The target is a 4-vinyl reductase 4VR domain-containing protein from Methanosphaera.

Target sequence: MMPINKFNNTKIKIYATTKGIKIVDSPIKIQILNILDGQVSEIEIVKQTGKSKSTISVHLKNLIDEGIISFKSHPLDRRSKLFYIYADYIGEICPDKIIYKLPEIESQITSKAQLYMELFRQFKSILLIHGLQIEPLEVATGQRIGEHLYSQFEYETLEQLTELVKDKFNELDLGQLKISSFEPLILKNNGCHECFKLQYNISTCNVTKGILKSIFESHFNREVSVEEVECTSKYDDCCTFTVDY

Starting minibinder: FDFPDFDFDGDSETQIQAQLQALEMLAELLAEARKNGDEEKVKKLIEEIAQAAYKFLYNIERSFRDN

Computed backbone of the complex, before any changes:
């Protein structure tokens, strides 16, 4: 009889690197990665972890070899290095398992984008049953889509922009978006394919969140925080997004 | 594990079902590996599932750019 699967509650970070998908399940490597906010020296990593220089050096070398982090010369001391995350953080396995049933396949698919979204909706449900969350990858994908959509927009006011976004959502079958408020900026989306008939008691519309994030960051020319505060997957009537700029 | 490529030239529900069948098989293999305590197989299967997710989302992005 094999022992009980101890990965059921183990936190694992997942990165997309030039050498492929890599997972990190070492507690000390995860601690190092959490410290790397921007560019960080080895001395600072040693200080924050409380581990020896030799221990930290070995783990940094391994993370470099895997393509997860990189380094550059310190601007004030060419012999020291500043380390930073080089790979894309795409998700993690959470300690708590969430058990859901698979949703039925949507039968009215009218576009290639909607087909991919339906396939991904099913795929994500399987991931969540196994505790795998890929919100960072979903948001990043949405941001790239939103950047592309924004490049097509010609407008002068925020009100005009929101009408273009609403029209584009309808055109691409992303849902029936409406503006609930401009100050604070609140958008409501009905018929979102990401969360349609899901009942996971969590917000699930992370691609949409990324789309809205990049569009409004481009408009305001600054970092914007987008949160999904209501979601039909949480049994709300629709999906509601707050945009904090 | 060989995950079927997305090819939506013909379309349709048949290709969706083939992709979902492959995904369900991969998830069953992961559940079995976890049950057996096979740590190396669990890691390999998580990598394969994550690679498939990366490819799916890349194809979603492409579908918006190509339209």
């Amino acid at each position: 009889m094999m022992p009980i699967n101890k990965f059921n509650n183990t936190k694992i970070k997942i990165y997309a690197t030039t050498k492929g998908i890599k997972i990190v399940d070492s507690p000390i490597k995860i601690q190092i990665l959490n410290i790397l906010d921007g560019q960080v020296s080895e001395i600072e990593i040693v200080k924050q972890t409380g581990k020896s220089k030799s221990t930290i050096s070995v783990h940094l070398k391994n993370l470099i070899d895997e393509g997860i982090i990189s380094f550059k010369s310190h601007p004030l001391d060419r012999r020291s290095k500043l380390f930073y995350i080089y790979a894309d953080y795409i998700g993690e396995i959470c300690p708590d398992k969430i058990i859901y049933k698979l949703p039925e396949i949507e039968s009215q698919i009218t576009s290639k984008a909607q087909l991919y979204m339906e396939l991904f909706r099913q795929f994500k449900s399987i991931l969540l049953i196994h505790g795998l969350q890929i919100e960072p990858l979903e948001v990043a994908t949405g941001q790239r889509i939103g950047e592309h959509l924004y490049s097509q927009f010609e407008y002068e006011t925020l009100e005009q922009l929101t009408e273009l976004v609403k029209d584009k959502f309808n055109e691409l079958d992303l849902g029936q978006l409406k503006i609930s408020s401009f100050e604070p900026l609140i958008l409501k989306n009905n018929g979102c394919h990401e969360c349609f008939k899901l009942q996971y008691n969590i917000s699930t519309c992370n691609v949409t969140k990324g789309i809205l994030k990049s569009i409004f960051e481009s408009h305001f020319n600054r970092e914007v925080s987008v949160e999904e505060v209501e979601c039909t997957s949480k049994y709300d009537d629709c999906c509601t997004f707050t945009v904090d700029y | 594990f060989d995950f079927p490529d997305f090819d939506f030239d013909g379309d349709s529900e048949t290709q969706i079902q083939a992709q979902l069948q492959a995904l369900e098989m991969l998830a069953e293999l992961l559940a079995e590996a976890r049950k057996n305590g096979d740590e190396e197989k669990v890691k390999k299967l998580i990598e394969e599932i994550a690679q498939a997710a990366y490819k799916f989302l890349y194809n979603i992005e492409r579908s918006f750019r190509d339209n």

All structures and binding outcomes here come from prediction, and none are measured.

## Trial 1

Checked in silico, F8P/I16V/E47K looks like a wash for binding. P8 gives up the phenylalanine's contacts with target L115 and Y116. V16 shifts from target L115 to I105 and L119, and K47 from target I23 to I21. The starting design stays the parent.

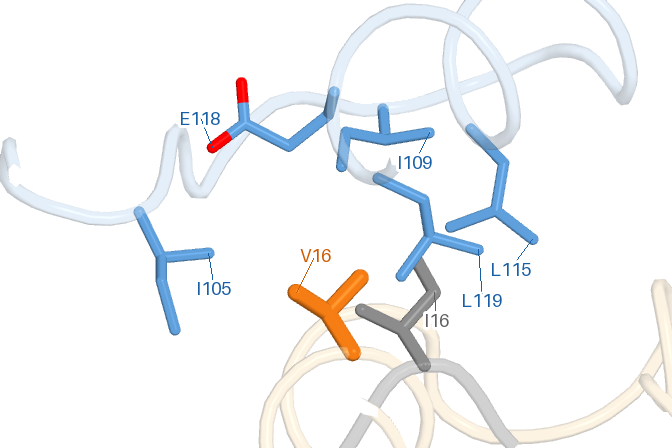
I16V near target I105, L115 and L119, with the old side chain gray, the new one orange and target residues blue. The close-ups each come from a single predicted structure, whose polar contacts are dashed; only those that persist from model to model count as bonds in the text.

## Trial 2

The I46F/L57F/E61P variant's predicted engagement with the target fades. F46 adds target H130 and F57 adds I134, but P61 loses the salt bridge to target R144. Proline also tends to disrupt a helix, so this swap in helix 2 is the likeliest cost. The parent stays.

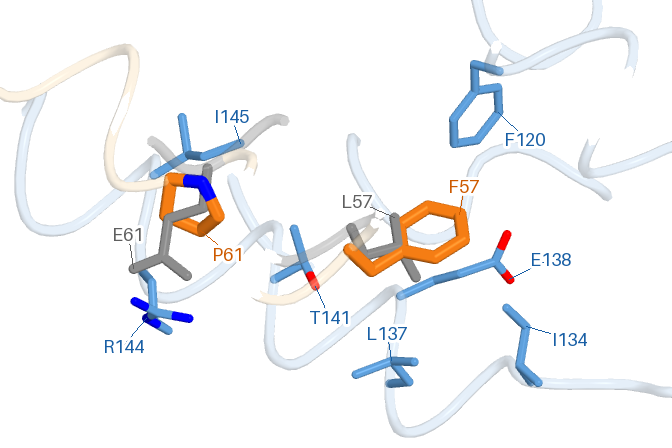
L57F and E61P with target F120, I134, L137, R144 and I145.

## Trial 3

L23F is predicted to make the binder more potent. The helix 1 leucine touches target F123 and I126, while the new ring keeps only F123. An aromatic pairing may suit this spot better. The binder's N-terminal loop also rearranges, bringing F3 to target L119 and F8 to T110 and S111 as F6 loses contacts. L23F becomes the parent.

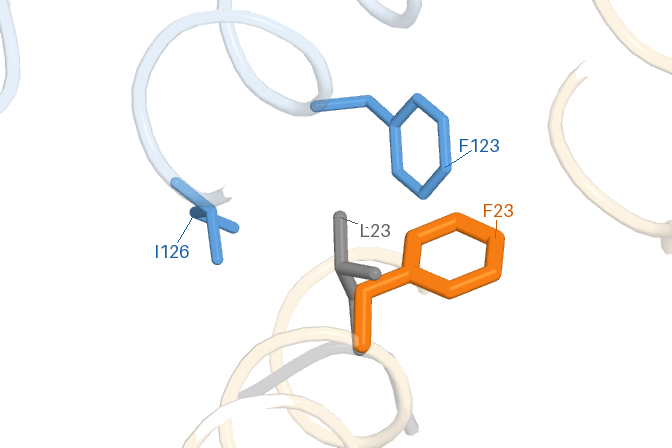
L23F beside target F123 and I126.

## Trial 4

Flag on K43A: possibly no change in predicted affinity. Alanine still touches target I23, suggesting that the lysine's length and charge add little. The parent keeps K43.

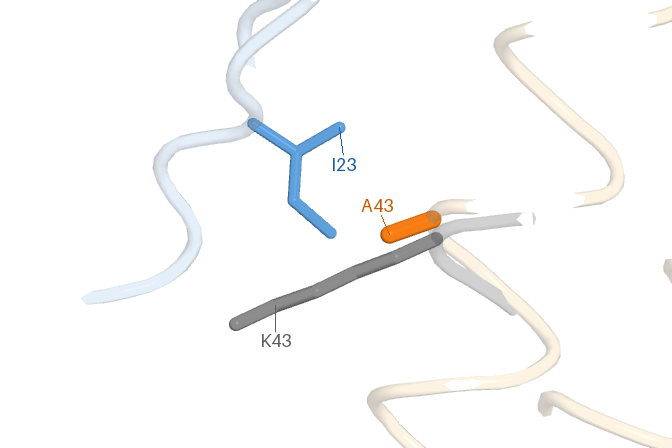
K43A beside target I23.

## Trial 5

Built from the parent, L30F/A50F/A52V is the stronger binder in the model. L30 only grazes target I93, whereas F30 rests against I93 and H130. In helix 2, A50 reaches just target I21, while F50 spreads across I14, I21, I90, I134 and L137. V52 keeps the alanine's contact with target F123. Fuller coverage of nonpolar surface plausibly explains the gain, though no swap is tested alone. All three carry forward.

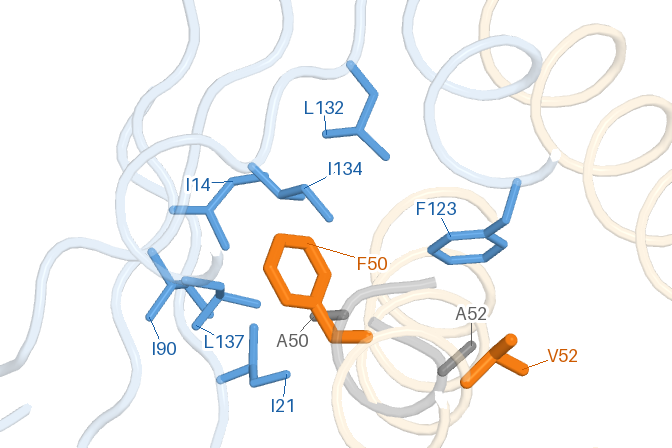
A50F and A52V with target I14, I21, I90, F123, I134 and L137.

## Trial 6

In silico, A53M/I60M/S63F looks like a binding upgrade. All three sit in helix 2. M53 extends beyond target F123 to L127 and I134. M60 keeps target Y116 and F120 and trades M117 for V207. Where S63 meets only target A113, F63 also lies against K112 and Y116. Longer nonpolar side chains probably fill space along these target helices, and the trio joins the parent.

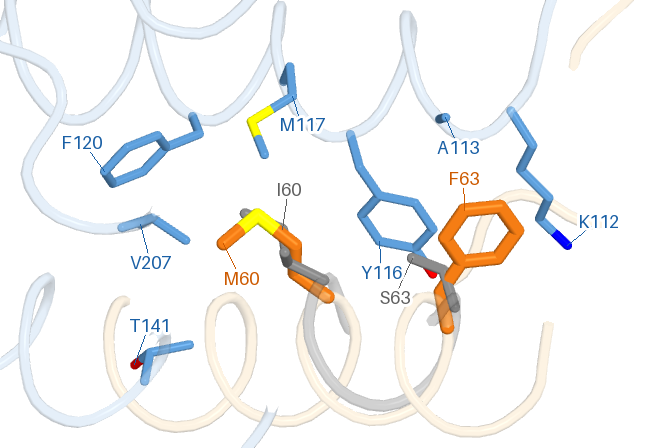
I60M and S63F with target K112, A113, Y116, M117, F120 and V207.

## Trial 7

The E39D variant's predicted engagement holds steady. The shorter acid loses the salt bridge to target K6 and the contact with F7, yet stays near the like-charged D25. Binder R34 also lets go of target N5 and F7. This N-terminal stretch of the target seems to contribute little. E39 stays.

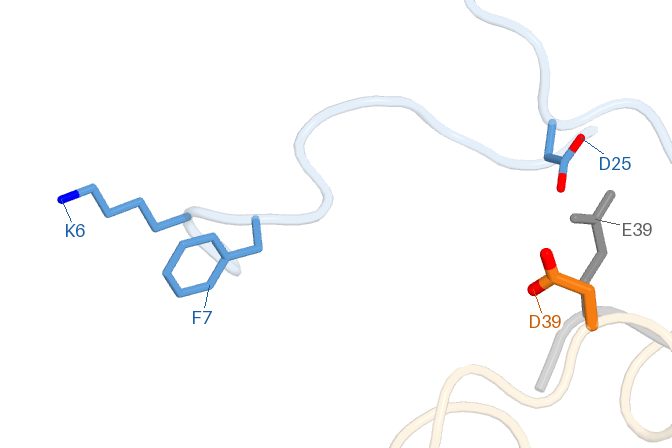
E39D near target K6, F7 and D25.

## Trial 8

V42T leaves the binder's predicted potency about the same. The more polar threonine drops the valine's contact with target F7, and binder E39 loses its salt bridge to K6. Again that edge looks dispensable, and the parent is unchanged.

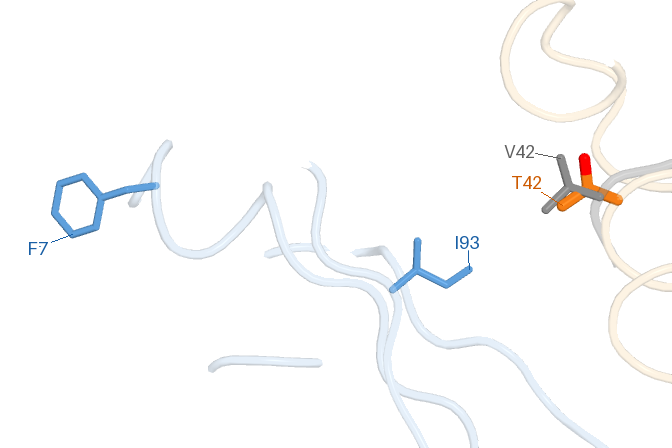
V42T near target F7 and I93.

## Trial 9

Flag on Q19E/E24L/R65K: a possible loss of predicted affinity. Position 19 hardly meets the target before or after, and L24 touches target I126 as the glutamate does. K65 keeps the backbone hydrogen bond to target H148 and adds a contact with R144. That brings positive charges together, but the contacts give no clear cause for the drop. None of the swaps is kept.

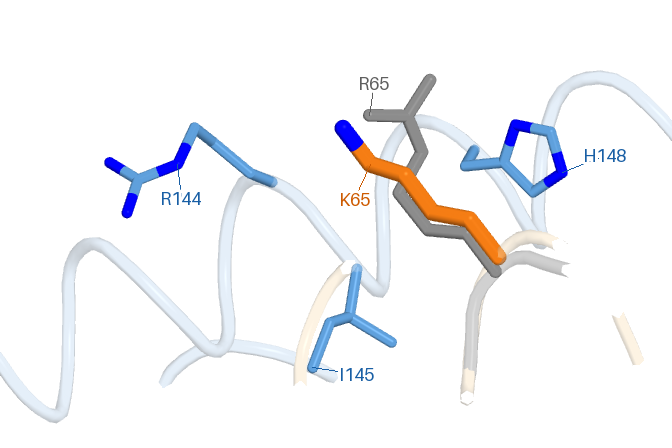
R65K with target R144, I145 and H148.

## Trial 10

The F23M/F50L/F63L variant is modelled as a weaker binder than the parent. M23 keeps target F123 and I126 but misses L127, which the parent's F23 now reaches. L50 retains only target I21 from the ring's broad patch, and L63 keeps the same partners. Removing three rings together may thin the packing too far, though the blame cannot be assigned to one. The parent stays.

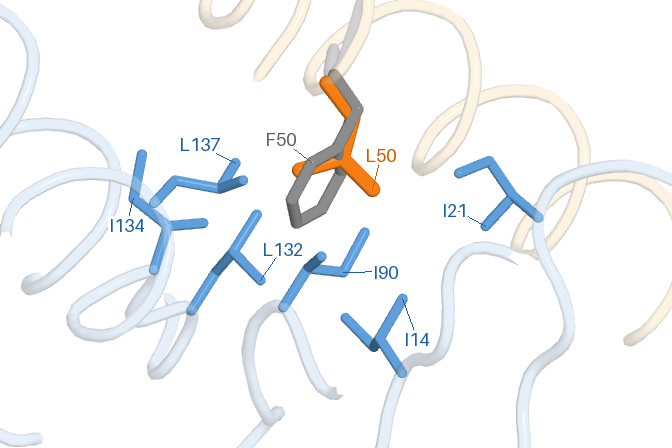
F50L with target I14, I21, I90, L132, I134 and L137.

## Trial 11

Checked computationally, F63M looks like a draw for binding. Methionine covers target K112, A113 and Y116 just as phenylalanine does, so this site appears to accept nonpolar bulk without a ring. The parent keeps F63.

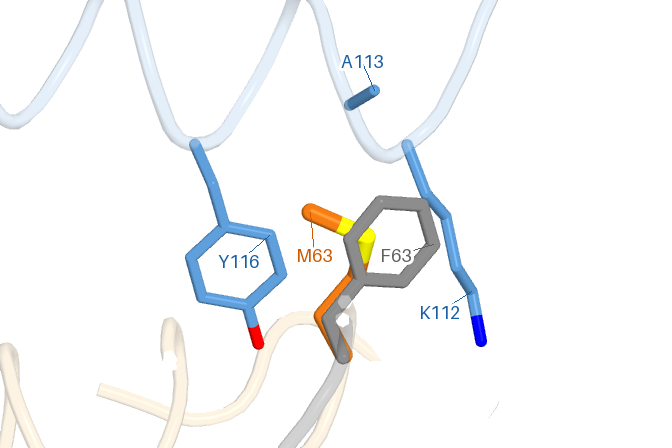
F63M against target K112, A113 and Y116.

## Trial 12

The M53L variant's engagement is expected to stay level. Leucine holds target L127 and I134 and lets go of F123, while binder I46 picks up target L132. Either hydrophobic side chain seems to serve, and M53 stays.

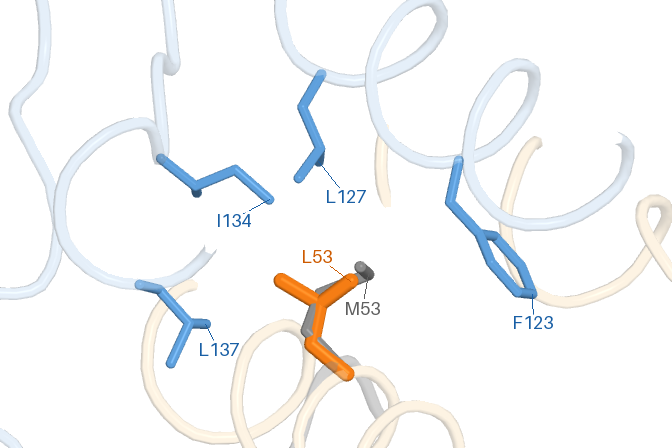
M53L with target F123, L127 and I134.

## Trial 13

S12A/N59Q/N67D makes the binder neither more nor less potent in the prediction. A12 keeps target I109 and adds S107. Q59 only brushes target Y116, like the asparagine, and D67 loses a faint contact with target E171 and L172. These look like peripheral positions, and the parent is retained.

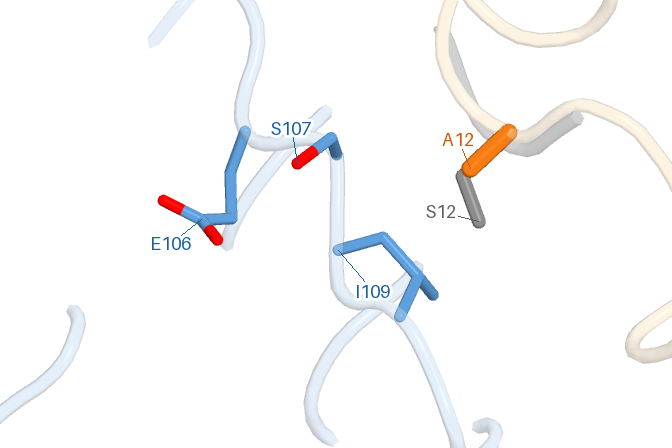
S12A near target E106, S107 and I109.

## Trial 14

Flag on F1Y/E13Q/F50T: predicted affinity may be unaffected. Y1 leaves target F123, and Q13 gains a hydrogen bond to the backbone of target I105. T50 abandons most of the ring's hydrophobic patch, only skimming target I21 and I90. Either the new bond compensates or F50 matters less than its footprint suggests. The parent stays.

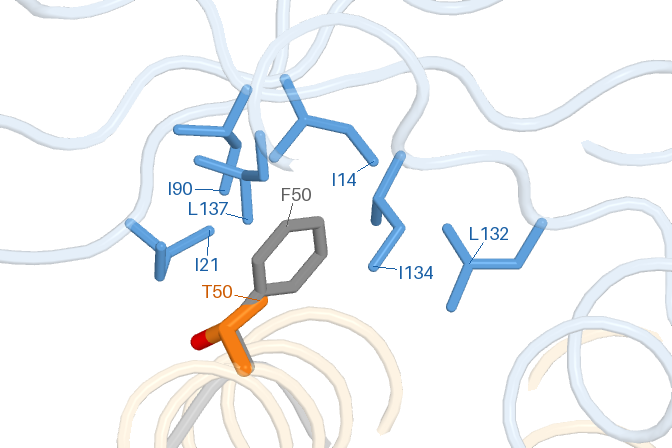
F50T with target I14, I21, I90, L132, I134 and L137.

## Trial 15

Made from the parent, F23V/F30T/G37N is predicted to bind about equally well. V23 keeps target F123 and I126 but not L127. T30 loses target I93, H130 and L132, and loop residue N37 makes no lasting contact. Binder L20 gains target I126, but the contacts do not really explain why losing two rings costs so little. Nothing carries forward.

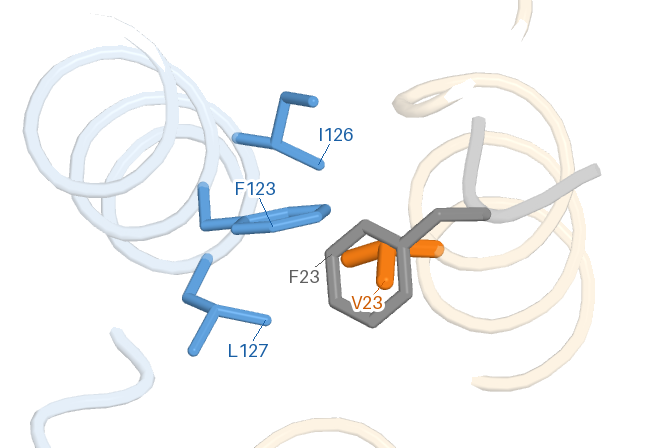
F23V with target F123, I126 and L127.

## Trial 16

In silico, F1V/E28S/F64K looks like a binding downgrade. V1 loses target F123, and S28 loses a marginal contact with H130. Near the end of helix 2, F64 nestles among target A113, M117, I145, L172 and L174, whereas K64 keeps only M117 and L174. Putting a charge in that greasy pocket is the likeliest cost, since position 1 also leaves F123 in trial 14 with no evident penalty. The parent stays.

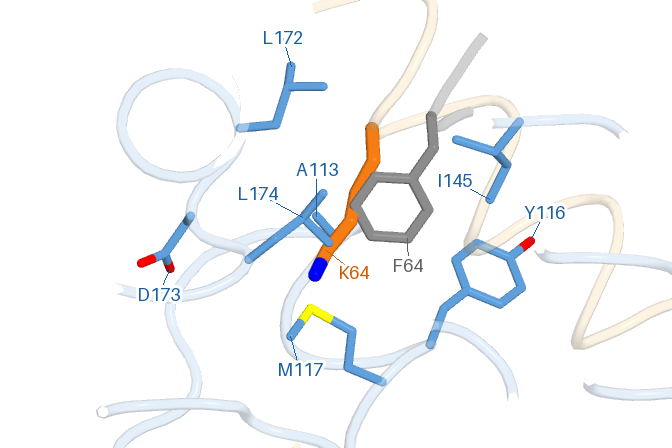
F64K with target A113, M117, I145, L172 and L174.

## Trial 17

The L20F/F63V/R65L variant's modelled engagement weakens. F20 keeps target Q122 but trades F123 for L102 and I126. V63 keeps the same partners with less bulk, and L65 loses the backbone hydrogen bond to target H148. That bond does not use the arginine side chain, so its loss may reflect a shift of the helix end. Any of the three could contribute, and none is kept.

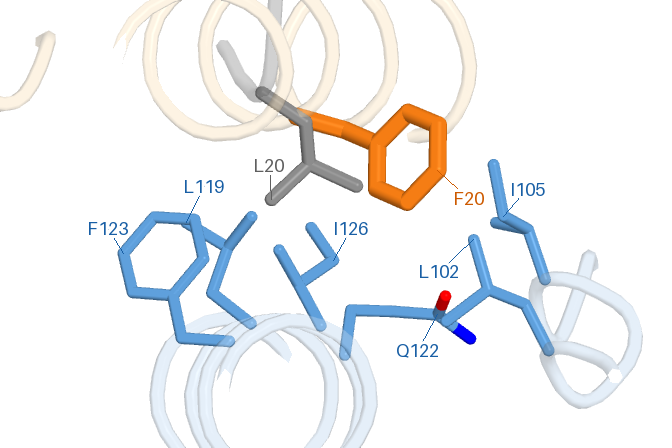
L20F with target L102, Q122, F123 and I126.

## Trial 18

V42T/K43R/F50I renders predicted potency essentially unchanged. T42 keeps target F7 this time, and R43 touches target I23 as the lysine does. I50 shrinks the ring's footprint to target I21, which binder E47 now also touches. Position 50 again tolerates a smaller residue, and the parent stands.

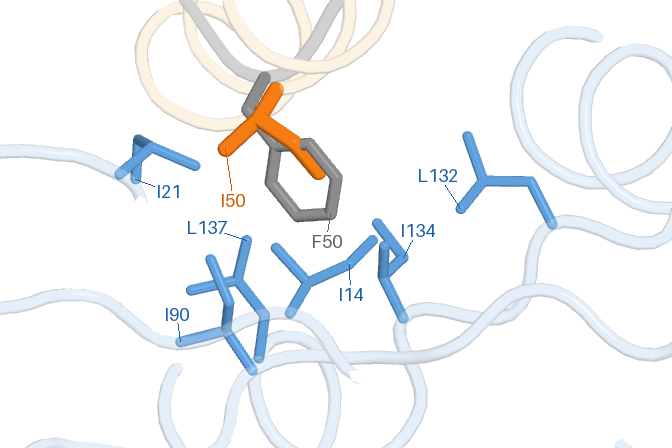
F50I with target I14, I21, I90, L132, I134 and L137.

## What the target wants

The best design is the parent from trial 6, carrying L23F/L30F/A50F/A52V/A53M/I60M/S63F. It is predicted to bind far better than the start, with a confidently modelled interface.

Final sequence: FDFPDFDFDGDSETQIQAQLQAFEMLAELFAEARKNGDEEKVKKLIEEIFQVMYKFLYNMERFFRDN

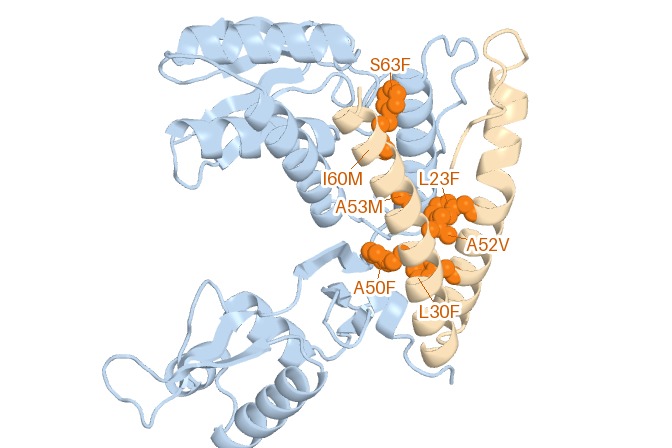
The final complex, with the target pale blue, the binder pale orange and side chains that differ from the start as orange spheres.

The predictions favor a broad hydrophobic face along binder helix 2. Position 53 suits methionine or leucine against target L127 and I134. Binder F56, L57 and M60 gather around target F120, although F56 is never varied. Position 63 suits phenylalanine or methionine over target K112, A113 and Y116, while leucine and valine appear only in variants that fare worse. Position 64 appears to want a large nonpolar side chain for the pocket around target M117, I145 and L172.

In helix 1, phenylalanine at 23 against target F123 is the only swap that improves predicted binding on its own. Rings at binder positions 30 and 50 extend coverage to target I93 and H130 and to the I14/I21/I90 patch. None of these three rings looks indispensable, since each is replaced in a variant that holds level.

The predictions are largely indifferent to the swaps tried at binder positions 39, 42 and 43. They favor keeping E61, paired with target R144, and R65, beside target H148, although the evidence comes only from combined swaps. On the same footing, they argue against proline at 61, lysine at 64 and stripping the rings from 23, 50 and 63 together.